Designing a minibinder against an ArsR family regulator

The target was an ArsR family transcriptional regulator from Paraburkholderia terrae, possibly one domain of it. The site comprised a loop carrying Asp53, Glu55, Phe56 and Pro57, helical residues Asp59, Phe60 and Lys65, and the strands and connecting loop from Arg94 to Phe101.

Target sequence: MPALPRHDRLPDGSAQFQIVNEINIDVIHKALANPVRRNILGWLRSPQAYFQDQEFPLDFGVCAKSIDRRCGLAQSTVSEHLKTLLSANLITSRRISQCVFFNRNESVIQAFLKHAHAKL

Starting binder: QYILDRLKSQMRRLLRQLQEAERQDGQQDDGEARAVREYAQALQQLDQQQQDNDQQGNGRRRERLQQLFFRLYRRMRRQLRRIQRRRRAA

A model of the two together, with the target as the first chain:
Amino acid sequence: MPALPRHDRLPDGSAQFQIVNEINIDVIHKALANPVRRNILGWLRSPQAYFQDQEFPLDFGVCAKSIDRRCGLAQSTVSEHLKTLLSANLITSRRISQCVFFNRNESVIQAFLKHAHAKL
Amino acid sequence: QYILDRLKSQMRRLLRQLQEAERQDGQQDDGEARAVREYAQALQQLDQQQQDNDQQGNGRRRERLQQLFFRLYRRMRRQLRRIQRRRRAA
């Protein structure tokens, strides 16, 4: 008499199709619905082209002061734009010494682009 | 460690740019030439302090060293920009 197979693992395999990257699609769309924020993201792709006057190494990222200068907007306005991009996880910040450096979050941006390509 | 290694590489490149810019300036000022030599000495001294600190493993001293490296980088960067602006104005 053959022994009955034993189910040691749960049959919840369908839940794996809903593993979502840690991105919030709606928050990202809202963050991208502003030309200043899109410009900031674009400039961060090529820091050497847009922030050569920065007195800190660009290899670490772009300082808020450099972004303020390029935007030509009030500092508080640029700060709100950066907070919006940070909340969407489209950029990251890192403090080194006395400066906060911003970089693109390429993994989130790529996950969003993949999602947009698949769904839109 | 990784941050300081990357910063030192950029500082050595910047130092070479400063030395080349000083050689190309036919009206070289002794004070500016001395400043470039002082940057080279300061970088060597900070590099030695980092090596000593790596042997003893002090995180607070490591953060202070990062601040000193960044401060030196800024001074070197500012001097290079002054030289480049002077050459354009001449």

The 90-residue binder met this site with its first and third helices. Every structure and binding effect described here was computed, not measured. Mutations are always in the binder, and each design was compared with the baseline, the best design up to that point.

Ile3Thr ranked lower than the starting design. Ile3, in the first helix, had rested against the target's Phe60 and Ile96, and the mutant could not be placed reliably. Threonine is smaller and polar, so it probably covered this hydrophobic patch less well.

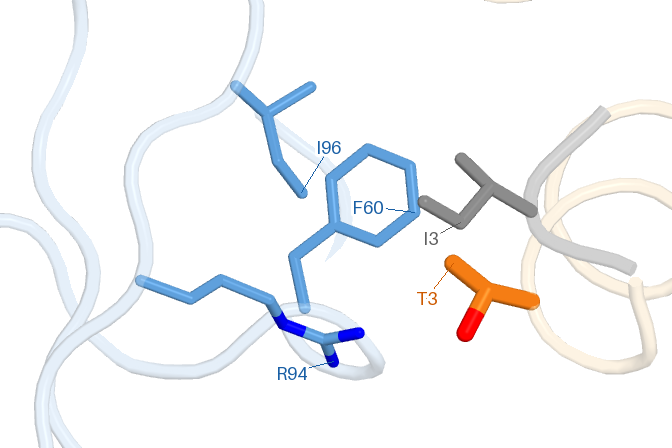
Ile3Thr beside target Phe60, Arg94 and Ile96, with the old side chain gray, the new one orange and target residues blue. In every panel, a dashed line is a polar contact in that particular model; a bond that most other predictions lack is treated as absent in the text.

With Tyr73Pro, computed binding went down. The tyrosine, in the third helix, had lain along target Glu55, Phe56 and Pro57. No dependable pose emerged with proline, which removes the ring and tends to distort helices.

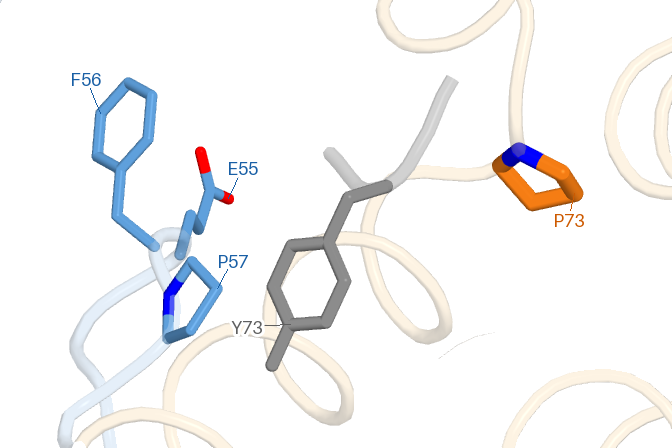
Tyr73Pro laid onto the baseline pose, near target Glu55, Phe56 and Pro57.

Arg6His + Leu7Glu + Phe70Trp + Tyr73Asp ranked lower and had no clear binding mode. Arg6 had formed a salt bridge with target Asp59, Leu7 had touched Pro57 and Phe60, and Phe70 had sat among Phe56, Pro57, Phe60, Ile96 and Ser97. Putting carboxylates against a hydrophobic surface with acidic neighbours was plausibly costly, though no single mutation can be blamed.

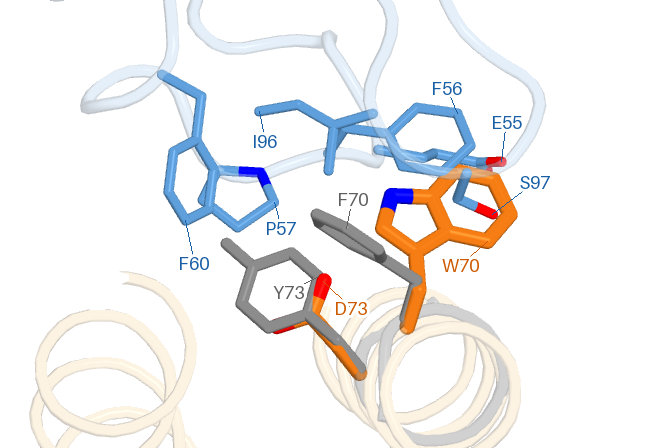
Phe70Trp and Tyr73Asp laid onto the baseline pose, with target Glu55, Phe56, Pro57, Phe60 and Ile96.

Tyr73Arg sent computed binding down, leaving the pose uncertain. Arginine might have paired with target Glu55, but its flexible chain was probably a poor substitute for a flat ring against Phe56 and Pro57.

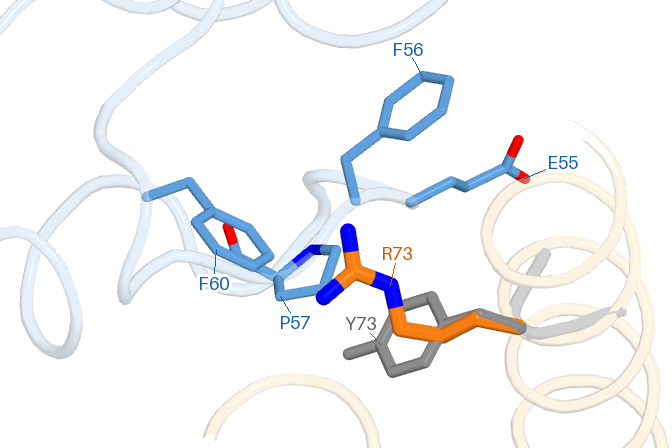
Tyr73Arg laid onto the baseline pose, near target Glu55, Phe56, Pro57 and Phe60.

Arg74Lys ranked lower, without a reliable placement. Arg74, in the third helix, had leaned on target Glu55 and Phe56 and made a salt bridge with the glutamate. Lysine keeps the charge, so arginine's reach or flat guanidinium group seemed to matter.

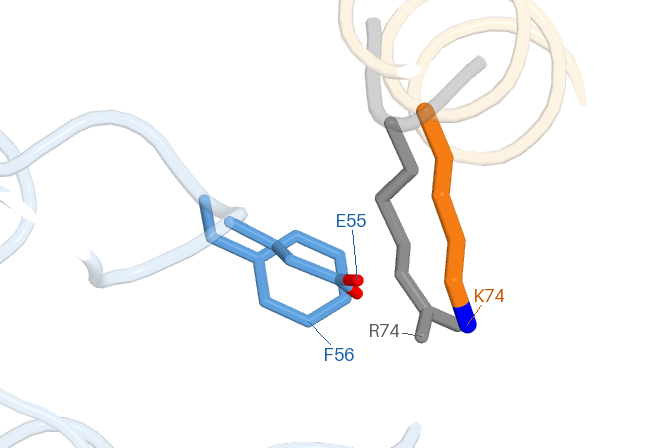
Arg74Lys beside target Glu55 and Phe56.

Arg81Lys left computed binding essentially unchanged. Farther along the same helix, Arg81 had hydrogen-bonded to the backbone of target Asp53 and paired with Glu55, whereas lysine only grazed Gln52. Those peripheral bonds were apparently dispensable.

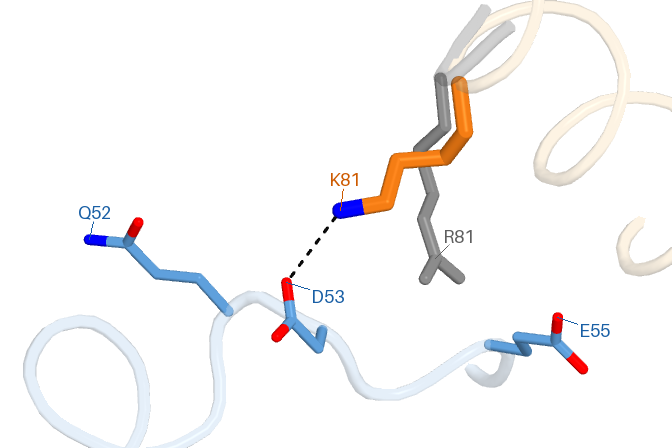
Arg81Lys near target Gln52, Asp53 and Glu55.

Gln56Arg ranked level with the baseline. This position lay in the binder's second helix, and neither side chain made lasting contact with the target.

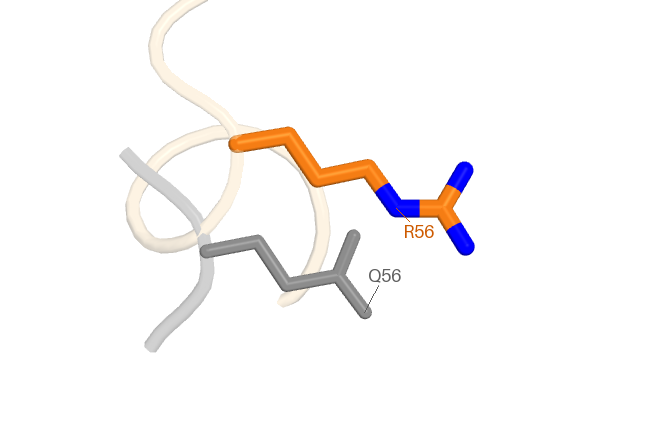
Gln56Arg, with no target residue close enough to draw.

For Arg6Tyr + Leu7Ala + Phe70Leu + Arg81Trp, computed binding went down and the pose was unresolved. The set removed two salt-bridging arginines and shrank both side chains that shared target Pro57 and Phe60. Thinner hydrophobic packing is a reasonable, unproven explanation.

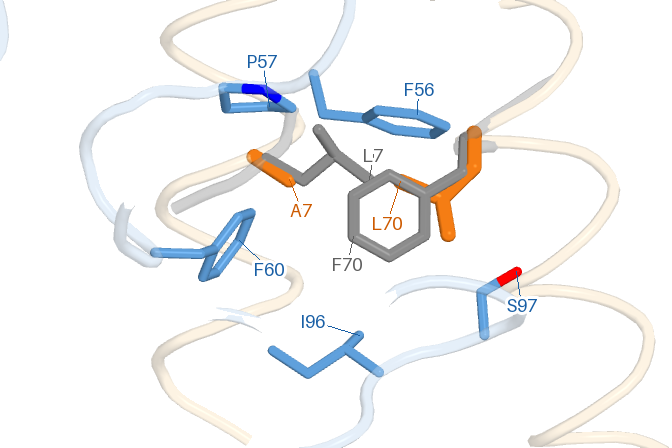
Phe70Leu and Leu7Ala laid onto the baseline pose, with target Phe56, Pro57, Phe60, Ile96 and Ser97.

Phe70Tyr ranked lower and gave no trustworthy complex. Only a hydroxyl was added, but the mostly nonpolar hollow around target Phe56, Phe60 and Ile96 may have offered it neither room nor a bonding partner.

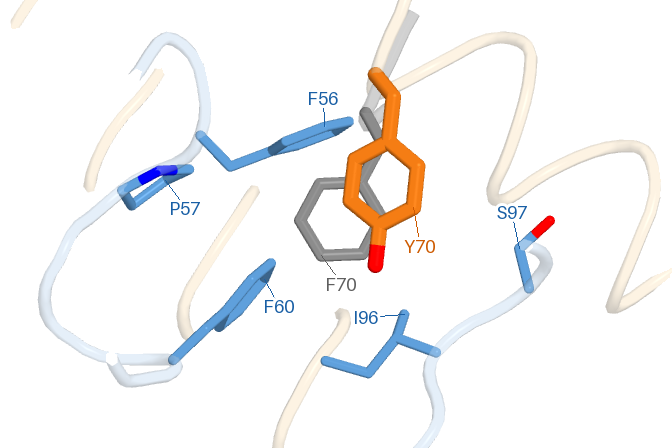
Phe70Tyr among target Phe56, Pro57, Phe60, Ile96 and Ser97.

Computed binding went down with Arg74Asn, and the binder found no settled position. Short, neutral asparagine could not reproduce the salt bridge to target Glu55 and would probably cover less of Phe56. Like the lysine result, this pointed to a preference for arginine itself.

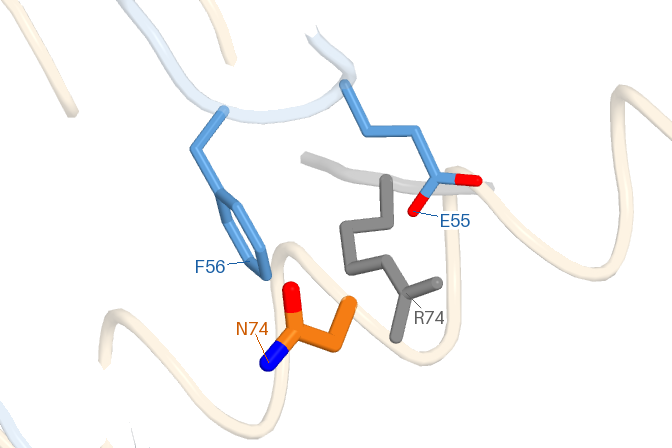
Arg74Asn beside target Glu55 and Phe56.

Arg6Thr ranked higher and became the baseline. Arg6 had bonded to both the side chain and backbone of target Asp59 and touched Phe60, but it also sat near the positively charged Arg94. Threonine simply nestled against Asp59 and Phe60. Relief from that repulsion may have outweighed the lost bonds.

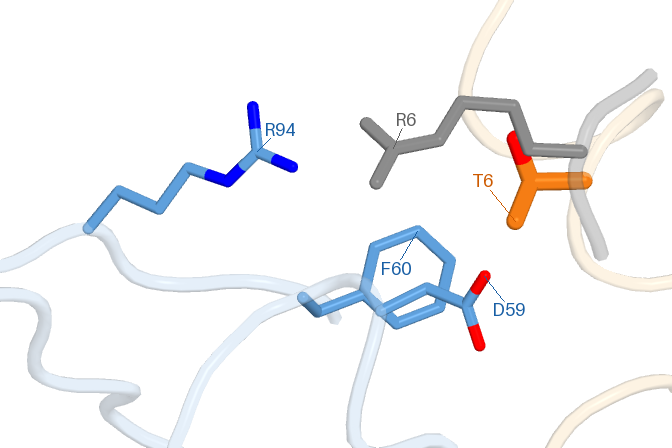
Arg6Thr with target Asp59, Phe60 and Arg94.

Ile3Thr, now made alongside Thr6, ranked far lower. The isoleucine had still covered target Phe60 and Ile96, and again the mutant had no dependable pose. The need for a hydrophobic side chain here appeared to hold in both backgrounds.

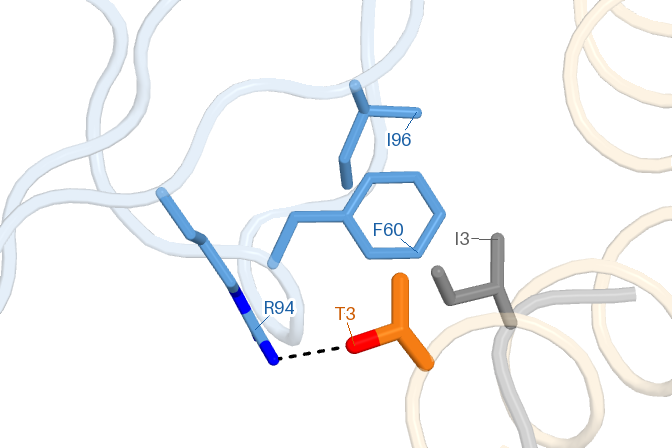
Ile3Thr near target Phe60, Arg94 and Ile96.

Tyr73His took computed binding down, with no convincing placement. The smaller, more polar ring may have covered target Glu55, Phe56 and Pro57 less well in this background.

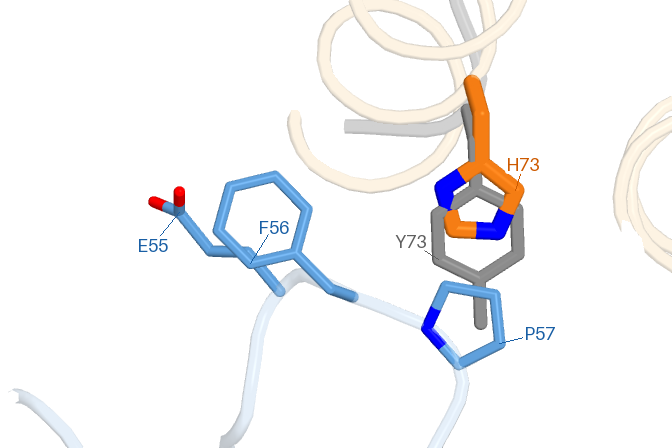
Tyr73His beside target Glu55, Phe56 and Pro57.

With Phe70Met, computed binding went up, and the mutation was carried forward. Methionine kept the contacts with target Phe56, Ile96 and Ser97, gave up Pro57 and Phe60, and reached Phe101. The binder's Gln10 also gained contact with Pro57. A flexible nonpolar chain probably fitted toward the strands better than a rigid ring.

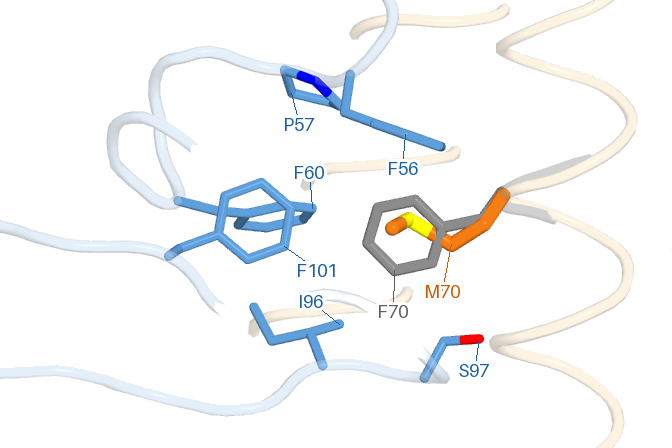
Phe70Met among target Phe56, Pro57, Phe60, Ile96, Ser97 and Phe101.

Ile3Ser + Met70Phe + Tyr73Ala + Arg78Lys ranked far lower and could not be positioned with confidence. It undid the methionine, cut back the side chains at 3 and 73, and replaced Arg78, a salt-bridge partner of target Glu55. The first three changes fitted earlier evidence about packing, but the lysine's share was unknown.

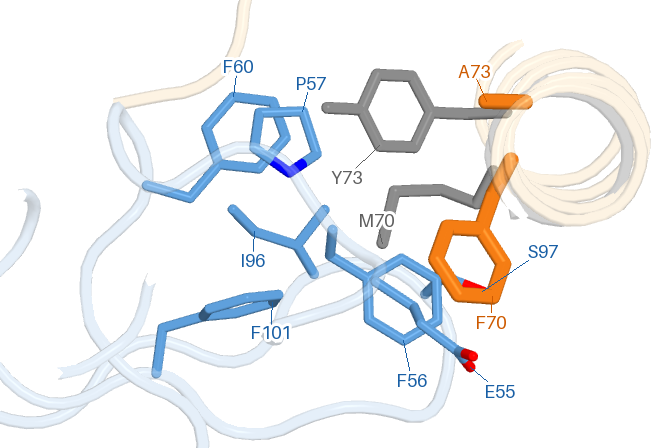
Met70Phe and Tyr73Ala laid onto the baseline pose, with target Glu55, Phe56, Pro57, Ile96 and Phe101.

Arg34Glu made no appreciable difference to computed binding. The charge was reversed in the second helix, where neither residue steadily engaged the target.

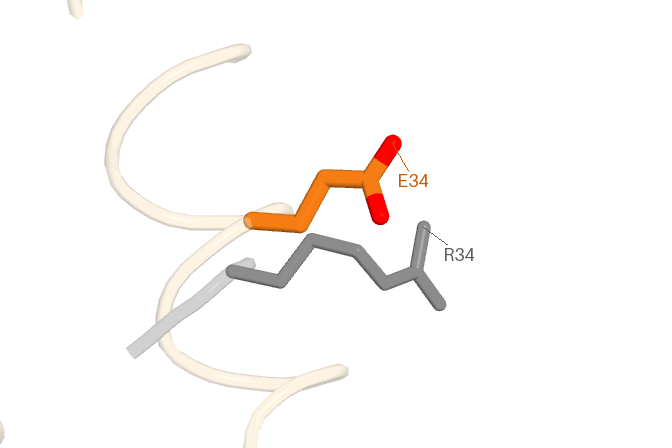
Arg34Glu, with no target residue near enough to show.

Ser9Arg + Gln10Ser + Tyr73His + Arg77Ala ranked far higher, and all four entered the baseline. In the first helix, Arg9 brushed target Asp59, where serine had made no lasting contact, and Ser10 kept the contact with Pro57. His73 lay on Phe56 and Pro57 as tyrosine had, but added a hydrogen bond to the Glu55 backbone. Ala77 lost arginine's bond to the Gln52 backbone while still touching Glu55. Elsewhere, Thr6 reached Pro57 and Met70 reached Cys99, although Arg78 came near the like-charged Lys65.

Since Tyr73His alone had ranked lower, its value seemed to depend on its surroundings. Met70, or room freed by Ala77 one turn away, may have let it settle, but no mutation can be credited individually.

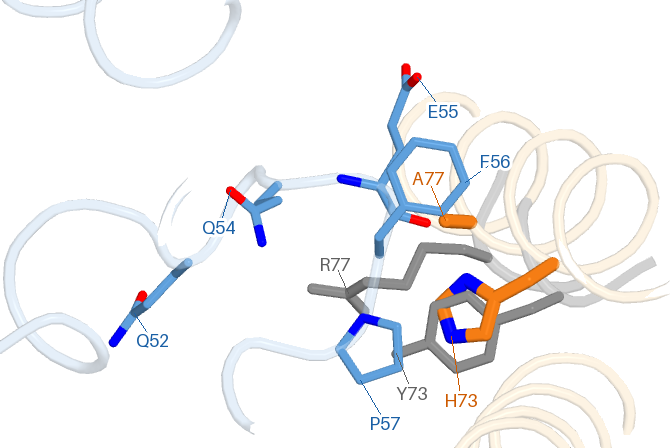
Tyr73His and Arg77Ala with target Gln52, Gln54, Glu55, Phe56 and Pro57.

Under Tyr2Gly + Gln41Arg + Gln67Asp + His73Tyr, computed binding went down. Gly2 lost light contacts with target Asp59, Phe60 and Arg94, and position 41 stayed off the interface. Asp67 turned a glancing contact with Ser97 into a hydrogen bond, the binder's Ser10 and Arg13 bonded to Asp59, and Arg78 no longer sat near Lys65. However, Tyr73 lacked the Glu55 backbone bond, and the Thr6–Pro57 and Met70–Cys99 contacts disappeared. The new polar bonds apparently did not repay these losses.

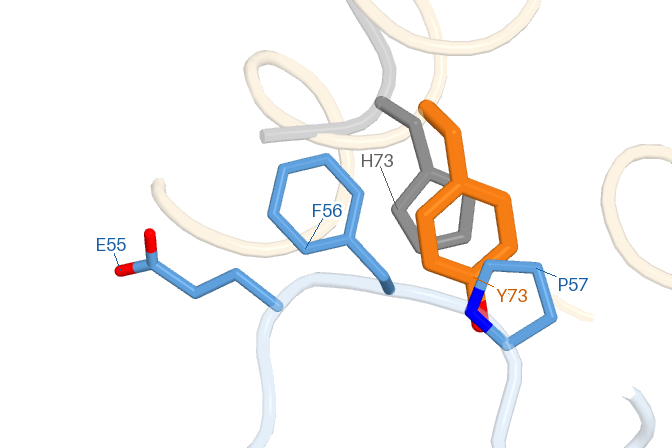
His73Tyr beside target Glu55, Phe56 and Pro57.

The best design overall therefore carried Arg6Thr + Ser9Arg + Gln10Ser + Phe70Met + Tyr73His + Arg77Ala. It ranked far higher than the start, with a confidently predicted interface.

Final binder: QYILDTLKRSMRRLLRQLQEAERQDGQQDDGEARAVREYAQALQQLDQQQQDNDQQGNGRRRERLQQLFMRLHRRMARQLRRIQRRRRAA

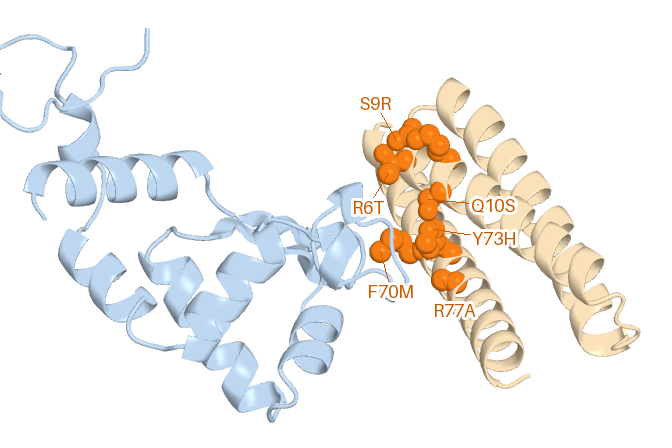
The final complex, with the target pale blue, the binder pale orange and the side chains changed from the start as orange spheres.

The predictions favored close, mostly nonpolar packing from two helices. On the first, that meant hydrophobic Ile3 against target Phe60 and Ile96, and compact, neutral Thr6 against Pro57, Asp59 and Phe60. Leu7 also covered this patch, though it was never mutated alone. On the third, they favored flexible Met70 among Phe56, Ile96, Cys99 and Phe101, and a ring at 73 over Phe56 and Pro57, with histidine bonding to the Glu55 backbone in the context that included Ser10 and Ala77. Arginine was preferred at 74, against Glu55 and Phe56, while Arg78 supplied the final salt bridge to Glu55. Position 81 tolerated lysine, and positions 34 and 56 were indifferent to the changes tried.

The predictions argued against polar replacements at 3, tyrosine at 70, proline or arginine at 73, shorter side chains at 74, and probably a positive charge at 6 near target Arg94. They also suggested that extra salt bridges were not worth a looser fit.